# Reading a nanobody interface with RelE

The starting design is a 126-residue nanobody that sits against strands and loops of the bacterial addiction module toxin RelE.

Target sequence: MFTVEYSKPARKALKAMPRNSAKLIFEKIEALAVDPFAANNNVRKLTQHPGYRLRVGDWRVVYLVQEEALLIAVVRIASRGDVYQ

Starting design: QVQLQESGGGLVQPGGSLRLSCAASGFKFKDAMMYWVRQAPEKGLEWVSTIIYKDELKYYKDSVKGRFTVSRDNAKNTLYLQMNSLKPEDAAQYYCAKPRDDNGIILISNFDSYYRGQGTQVTVSS

Structure prediction before any mutation:
Amino acid sequence: MFTVEYSKPARKALKAMPRNSAKLIFEKIEALAVDPFAANNNVRKLTQHPGYRLRVGDWRVVYLVQEEALLIAVVRIASRGDVYQ
Amino acid sequence: QVQLQESGGGLVQPGGSLRLSCAASGFKFKDAMMYWVRQAPEKGLEWVSTIIYKDELKYYKDSVKGRFTVSRDNAKNTLYLQMNSLKPEDAAQYYCAKPRDDNGIILISNFDSYYRGQGTQVTVSS
């Protein structure tokens, strides 16, 4: 089971969004932490940045996986339009 | 003022090696996530490599894994990219980049999300 850490920008985004969205994102990230490599239609490996993107409704979560440390580092959470850039 | 200056590019034959350097100033270098990106003719900007915090957390685009090594020297505020087994598709203008936001990421298509230098040219030809 992976430990999840949130960057300062990710924590700021969670505080600024609607509470029900933040709750859903937290739940999906906790489920991801059980096995971040399990098949998941809402996860894709990024090609122009290290790491992965998790889709949660209109939100996108960018995260890195450190297998040796059993760590998921959430580095950004943004709406679909922002992550496209 | 954040300043980044790339150097070490040049002309090499396929299979050759180059070591790129990026001199950095104007920020706490040791705390920054640092990126290498490149731009080839008729291609947009491409992410190449990222190094996070210390030398232990390194990430690479799949096509360069095993050939390129990113590293940093925090005492000299310098980022490096060792490029081995160079291929024609590696020819590009190489840039080092630093996110504008503390502990943030770059969005390669959004130039407002990061600083970069003027770049250094890598040419691979026989």

Numbering runs sequentially along each chain, without an antibody scheme. Binder Tyr35, Trp47 and Thr50 meet the target's Gln48–Pro50 loop, while the binding loops CDR2 and CDR3 reach the strands carrying target Leu64 and Val75. All structures and binding outcomes here are computed, not measured.

## 1. G104I/I108T

Binder Gly104 grazes target Pro9, and binder Ile108 rests against target Gln48. Does G104I/I108T strengthen binding? No, predicted binding gets weaker, and no reliable pose emerges. Added bulk at 104 or lost hydrophobic surface at 108 could be responsible.

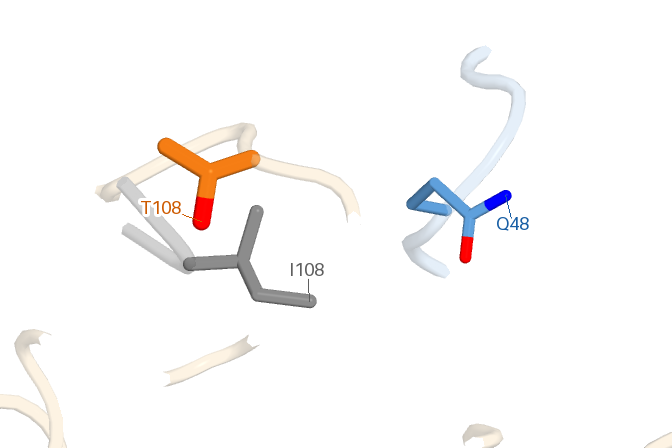
I108T beside target Gln48, with the old side chain gray, the new one orange and target residues blue. Dashes in these pictures mark polar contacts in a single prediction; only those that persist from model to model count as bonds in the text.

## 2. D102Y/N103D

Binder Asp102 brushes target Pro9, which binder Asn103 contacts more fully. How would D102Y/N103D change the interaction? It would likely weaken it. The modelled placement is uncertain, and neither substitution can be blamed alone.

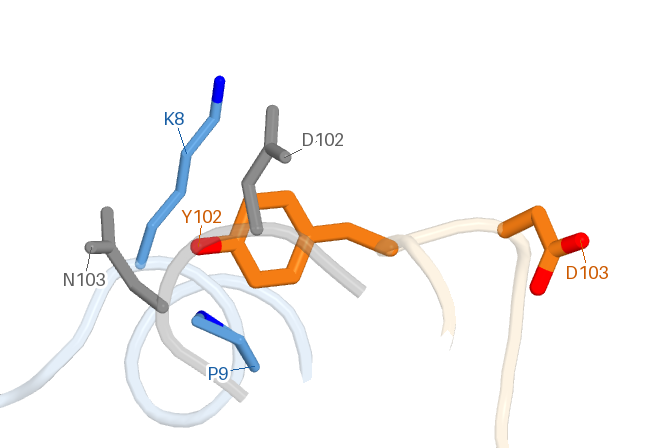
D102Y/N103D overlaid on the parent's pose, near target Lys8 and Pro9.

## 3. Y59E

In CDR2, Tyr59 lies against target Pro50 and Leu64. Does Y59E improve recognition? No, predicted recognition worsens, with no dependable pose. A charged carboxylate probably suits this nonpolar patch less than a broad ring does.

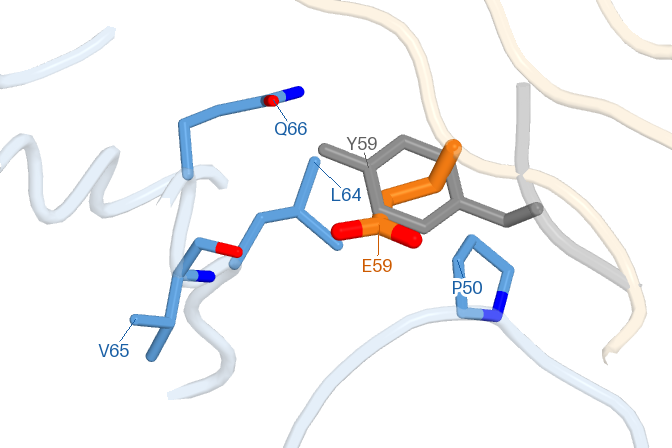
Y59E with target Pro50, Leu64, Val65 and Gln66.

## 4. L107H

In CDR3, Leu107 lightly touches target Val83. If L107H were the only difference from the parent, would binding remain the same? No, it is predicted to decrease. The pose is unresolved, though histidine may be too polar here.

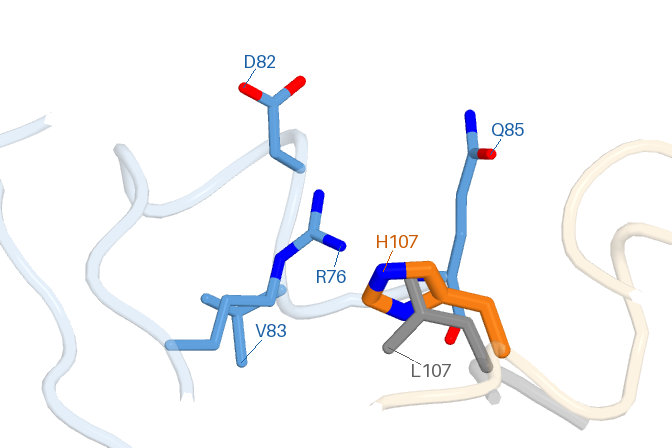
L107H overlaid on the parent's pose, near target Arg76, Asp82, Val83 and Gln85.

## 5. I52L

In CDR2, Ile52 just reaches target Leu64. Does I52L strengthen binding? Yes, predicted binding is much stronger, and this variant becomes the parent. Leu52 now nestles against target Leu64. Moving the side chain's branch away from the backbone apparently improves the fit without changing size or polarity.

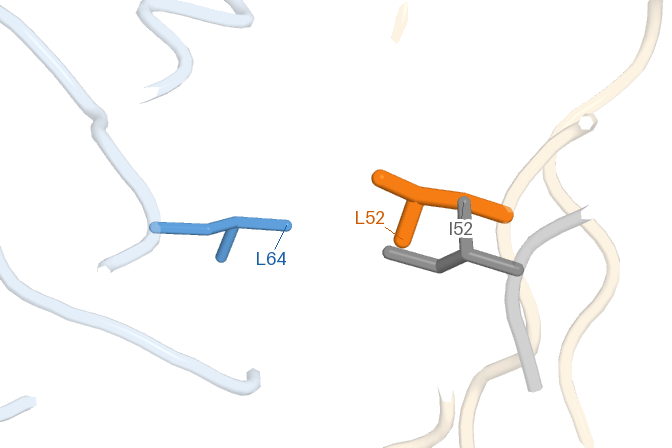
I52L beside target Leu64.

## 6. M33F

In CDR1, Met33 leans on target Val75. How would M33F change the interaction? It is expected to weaken it. Phenylalanine keeps the contact, and binder Glu56 gains a backbone hydrogen bond with target Gln66, so the contacts do not explain the decline.

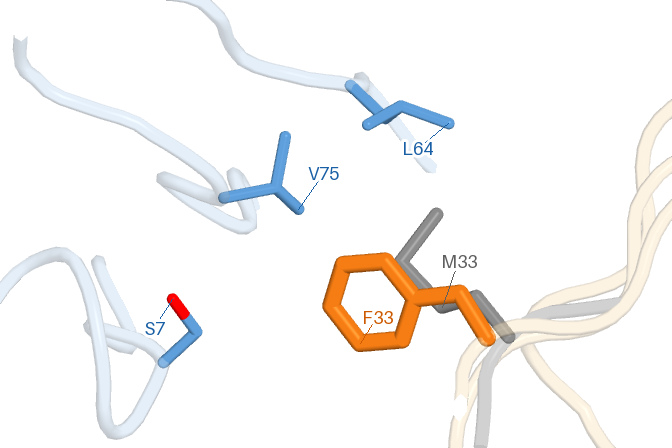
M33F with target Ser7, Leu64 and Val75.

## 7. I108H/D112K

Binder Ile108 meets target Gln48, while binder Asp112 has no lasting target contact. Does I108H/D112K improve recognition? No, predicted recognition worsens sharply, leaving the placement uncertain. The polar ring might disrupt packing, or the charge reversal might disturb CDR3.

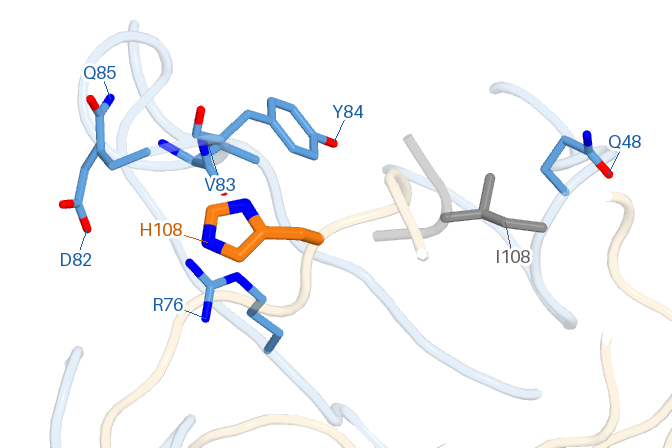
I108H overlaid on the parent's pose, near target Gln48, Arg76 and Asp82 through Gln85.

## 8. D101I

Binder Asp101 only skims target Pro9. With D101I as the sole change, would binding remain the same? No, it is predicted to fall steeply, with no reliable pose. So slight a contact cannot explain this; perhaps aspartate helps shape CDR3.

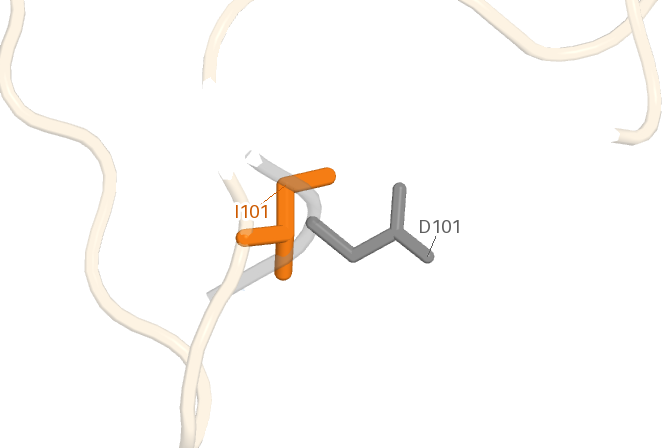
D101I overlaid on the parent's pose, with no target residue close enough to draw.

## 9. Y35S

Binder Tyr35 both presses against target His49 and hydrogen-bonds to it. Does Y35S strengthen binding? No, predicted binding gets far weaker, and the pose is unsettled. Serine keeps a hydroxyl, but it lacks the ring and probably the reach to serve either role.

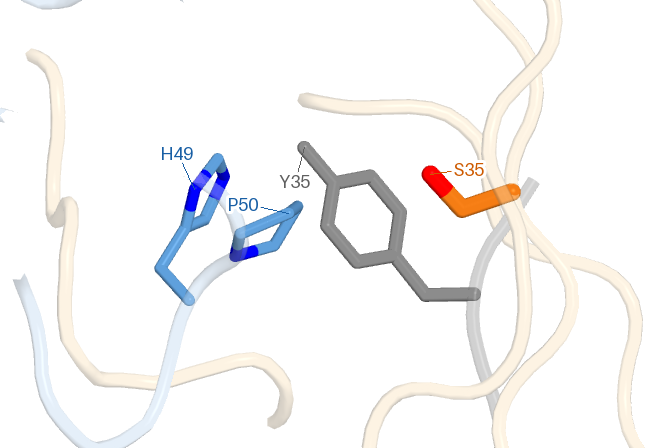
Y35S beside target His49 and Pro50.

## 10. Y59M

Binder Tyr59 still covers target Pro50 and Leu64. How would Y59M change the interaction? It is predicted to weaken it greatly, with no trustworthy placement. Taken with Y59E, this suggests that hydrophobicity alone is insufficient and that tyrosine's shape matters.

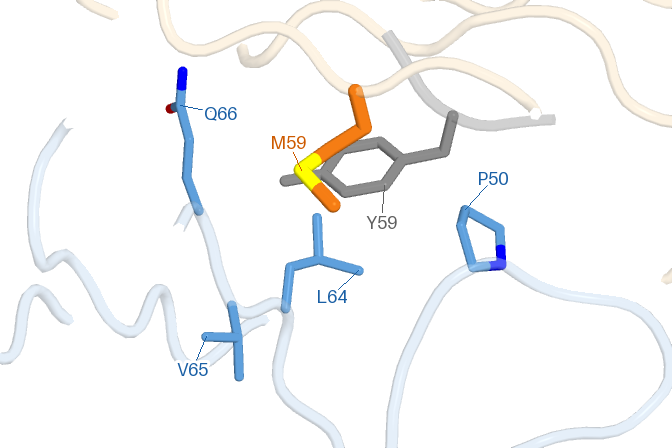
Y59M with target Pro50, Leu64, Val65 and Gln66.

## 11. L52S/D102K

Binder Leu52 sits against target Leu64, and binder Asp102 now grazes target Arg76. Does L52S/D102K improve recognition? No, computed recognition is far worse, and no clear pose forms. Serine may leave a gap, lysine may repel the arginine, or both.

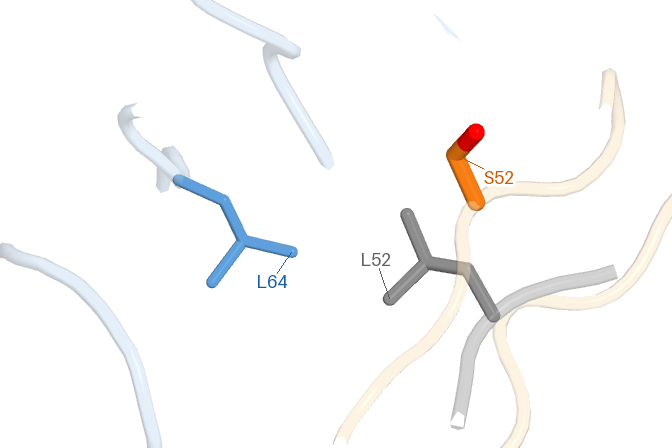
L52S beside target Leu64.

## 12. E56S

In CDR2, Glu56 makes no consistent target contact. If E56S were the only difference, would binding remain the same? No, it is predicted to increase, making this the new parent.

Ser56 brushes target Gln66. Elsewhere, binder Asp31 gains a salt bridge to target Lys8, and binder Tyr53 and Leu57 settle against target Ser7 and Leu71, respectively. A small, uncharged residue may let the neighboring loops seat more closely.

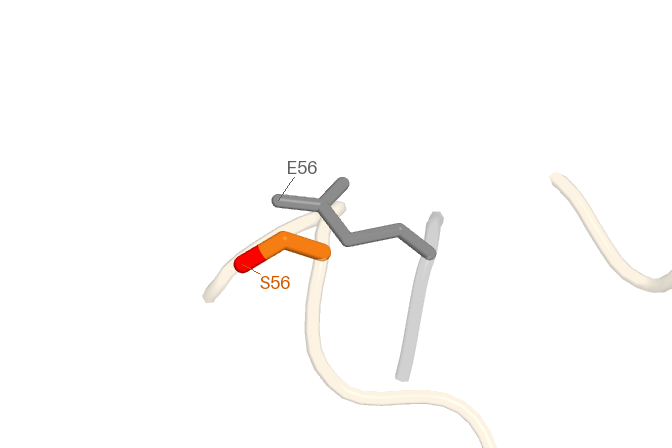
E56S, with no target residue close enough to draw.

## 13. L52R

Binder Leu52 now lightly contacts target Leu64, Ala73 and Val75. Does L52R strengthen binding? No, predicted binding gets much weaker.

Arg52 lies against target Leu64 and forms a salt bridge with target Glu5, but the pose shifts. Although binder Tyr59 and Asp62 gain contacts, those with target Lys8, Val75 and Ser7 are lost. Accommodating a long, charged side chain on this nonpolar patch seems to cost more than the new contacts repay.

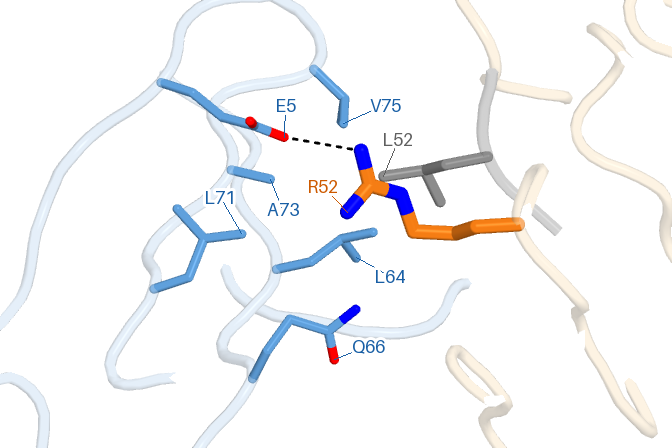
L52R with target Glu5, Leu64, Gln66, Leu71, Ala73 and Val75.

## 14. S113M

In CDR3, Ser113 rests on target Tyr84. How would S113M change the interaction? It is expected to weaken it. Methionine finds no steady partner. Binder Ile105 trades target His49 for Val83, while binder Tyr53 gains a hydrogen bond and packing with target Glu5. The larger residue may displace CDR3.

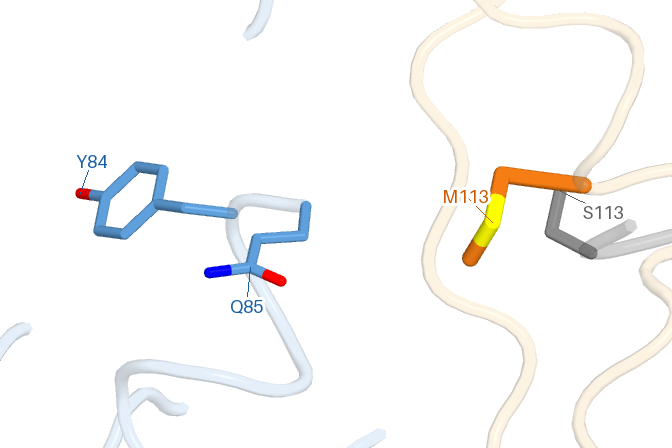
S113M beside target Tyr84 and Gln85.

## 15. I106V/I108L

Binder Ile106 skims target His49, and binder Ile108 lies against target Gln48. Does I106V/I108L improve recognition? Yes, predicted recognition improves, and both substitutions join the parent.

Both positions keep their contacts. Binder Tyr53 gains a hydrogen bond to target Glu5, while binder Leu45 loses its backbone hydrogen bond with target Gln48. Subtle repacking is plausible, but neither substitution can take the credit alone.

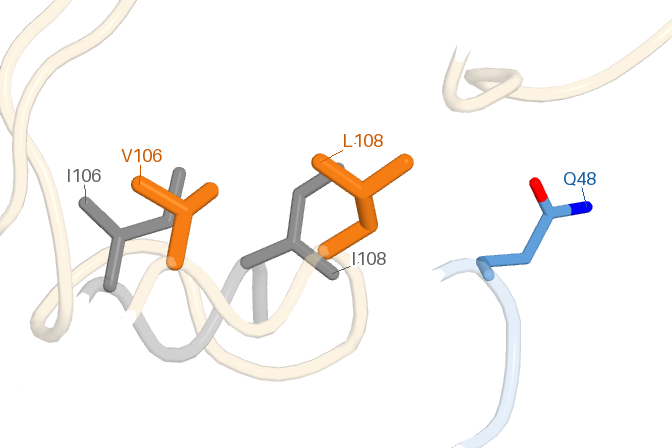
I106V/I108L with target Gln48.

## 16. Y59F/N103P

Binder Tyr59 spans target Pro50, Leu64 and Val65, and binder Asn103 shares a backbone hydrogen bond with target Arg76. With only Y59F/N103P changed, would binding remain the same? No, it is predicted to decrease.

The pose shifts: Phe59 exchanges target Pro50 for Gln66, and Pro103 merely grazes target Arg76 and nearby residues. Despite new backbone hydrogen bonds elsewhere, binder Trp47 loses its hold on target Gln48 and His49. Either the missing hydroxyl or proline's constrained backbone could be the cause.

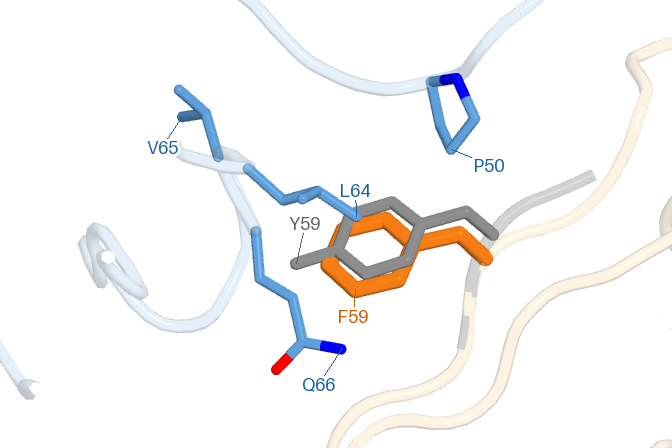
Y59F with target Pro50, Leu64, Val65 and Gln66.

## 17. D101T/L107I

Binder Asp101 now lacks a steady target partner, while binder Leu107 leans on target Tyr84. Does D101T/L107I strengthen binding? No, predicted binding gets far weaker, without a dependable pose. This echoes D101I, although reshaping position 107 may also contribute.

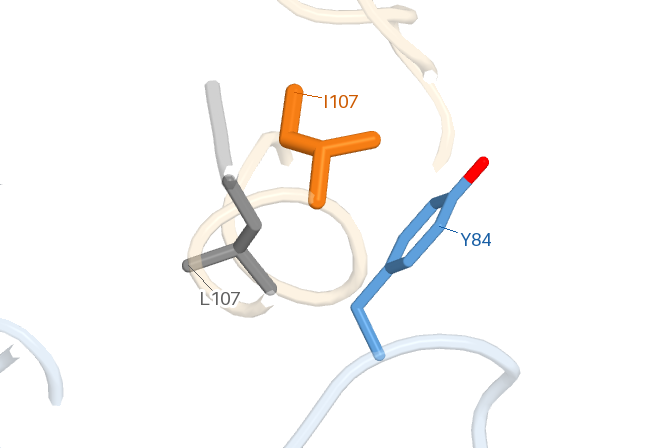
L107I overlaid on the parent's pose, beside target Tyr84.

## 18. V106F

Binder Val106 makes glancing contact with target His49. How would V106F change the interaction? It is predicted to weaken it. The ring still only brushes that histidine, and binder Asn103 loses its backbone hydrogen bond with target Arg76, perhaps because the extra bulk nudges CDR3.

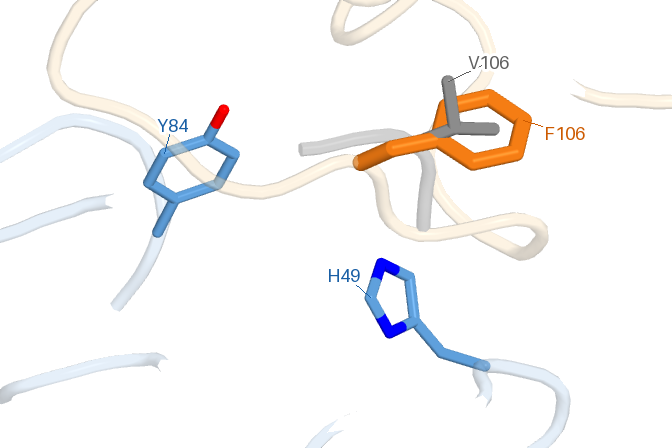
V106F with target His49 and Tyr84.

## What the predictions favor

The best design, from trial 15, carries I52L/E56S/I106V/I108L. It has a confidently modelled interface and is predicted to bind far better than the start.

Final design: QVQLQESGGGLVQPGGSLRLSCAASGFKFKDAMMYWVRQAPEKGLEWVSTILYKDSLKYYKDSVKGRFTVSRDNAKNTLYLQMNSLKPEDAAQYYCAKPRDDNGIVLLSNFDSYYRGQGTQVTVSS

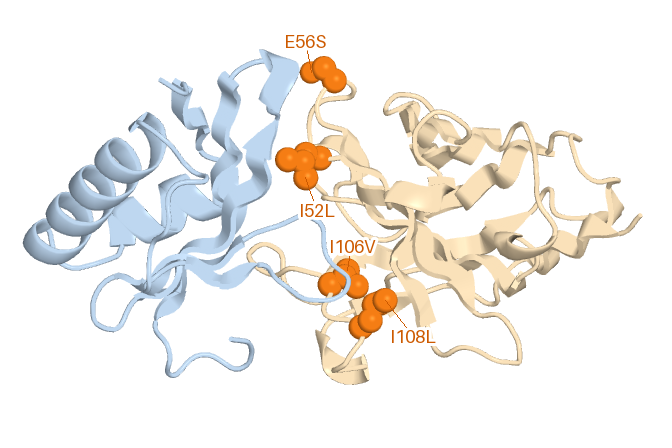
The final complex, with the target pale blue, the binder pale orange and side chains that differ from the start as orange spheres.

The predictions favor aromatic side chains around the target's Gln48–Pro50 loop: binder Tyr35, Tyr59 and the unvaried Trp47. On the target's strands, they favor methionine at binder position 33, leucine at 52 and a small, neutral serine at 56. Binder Asp31, Tyr53 and Lys54 add polar links to target Lys8 and Glu5.

In CDR3, the preferred arrangement keeps Asp101, Asn103, Ile105 and a small Ser113, with Leu107 against target Tyr84 and the Val106/Leu108 pair beside target His49 and Gln48. The predictions argue against charge at binder positions 52 and 59, extra bulk at 33, 106 and 113, shortening Tyr35, and replacing Asp101 merely because it makes little contact.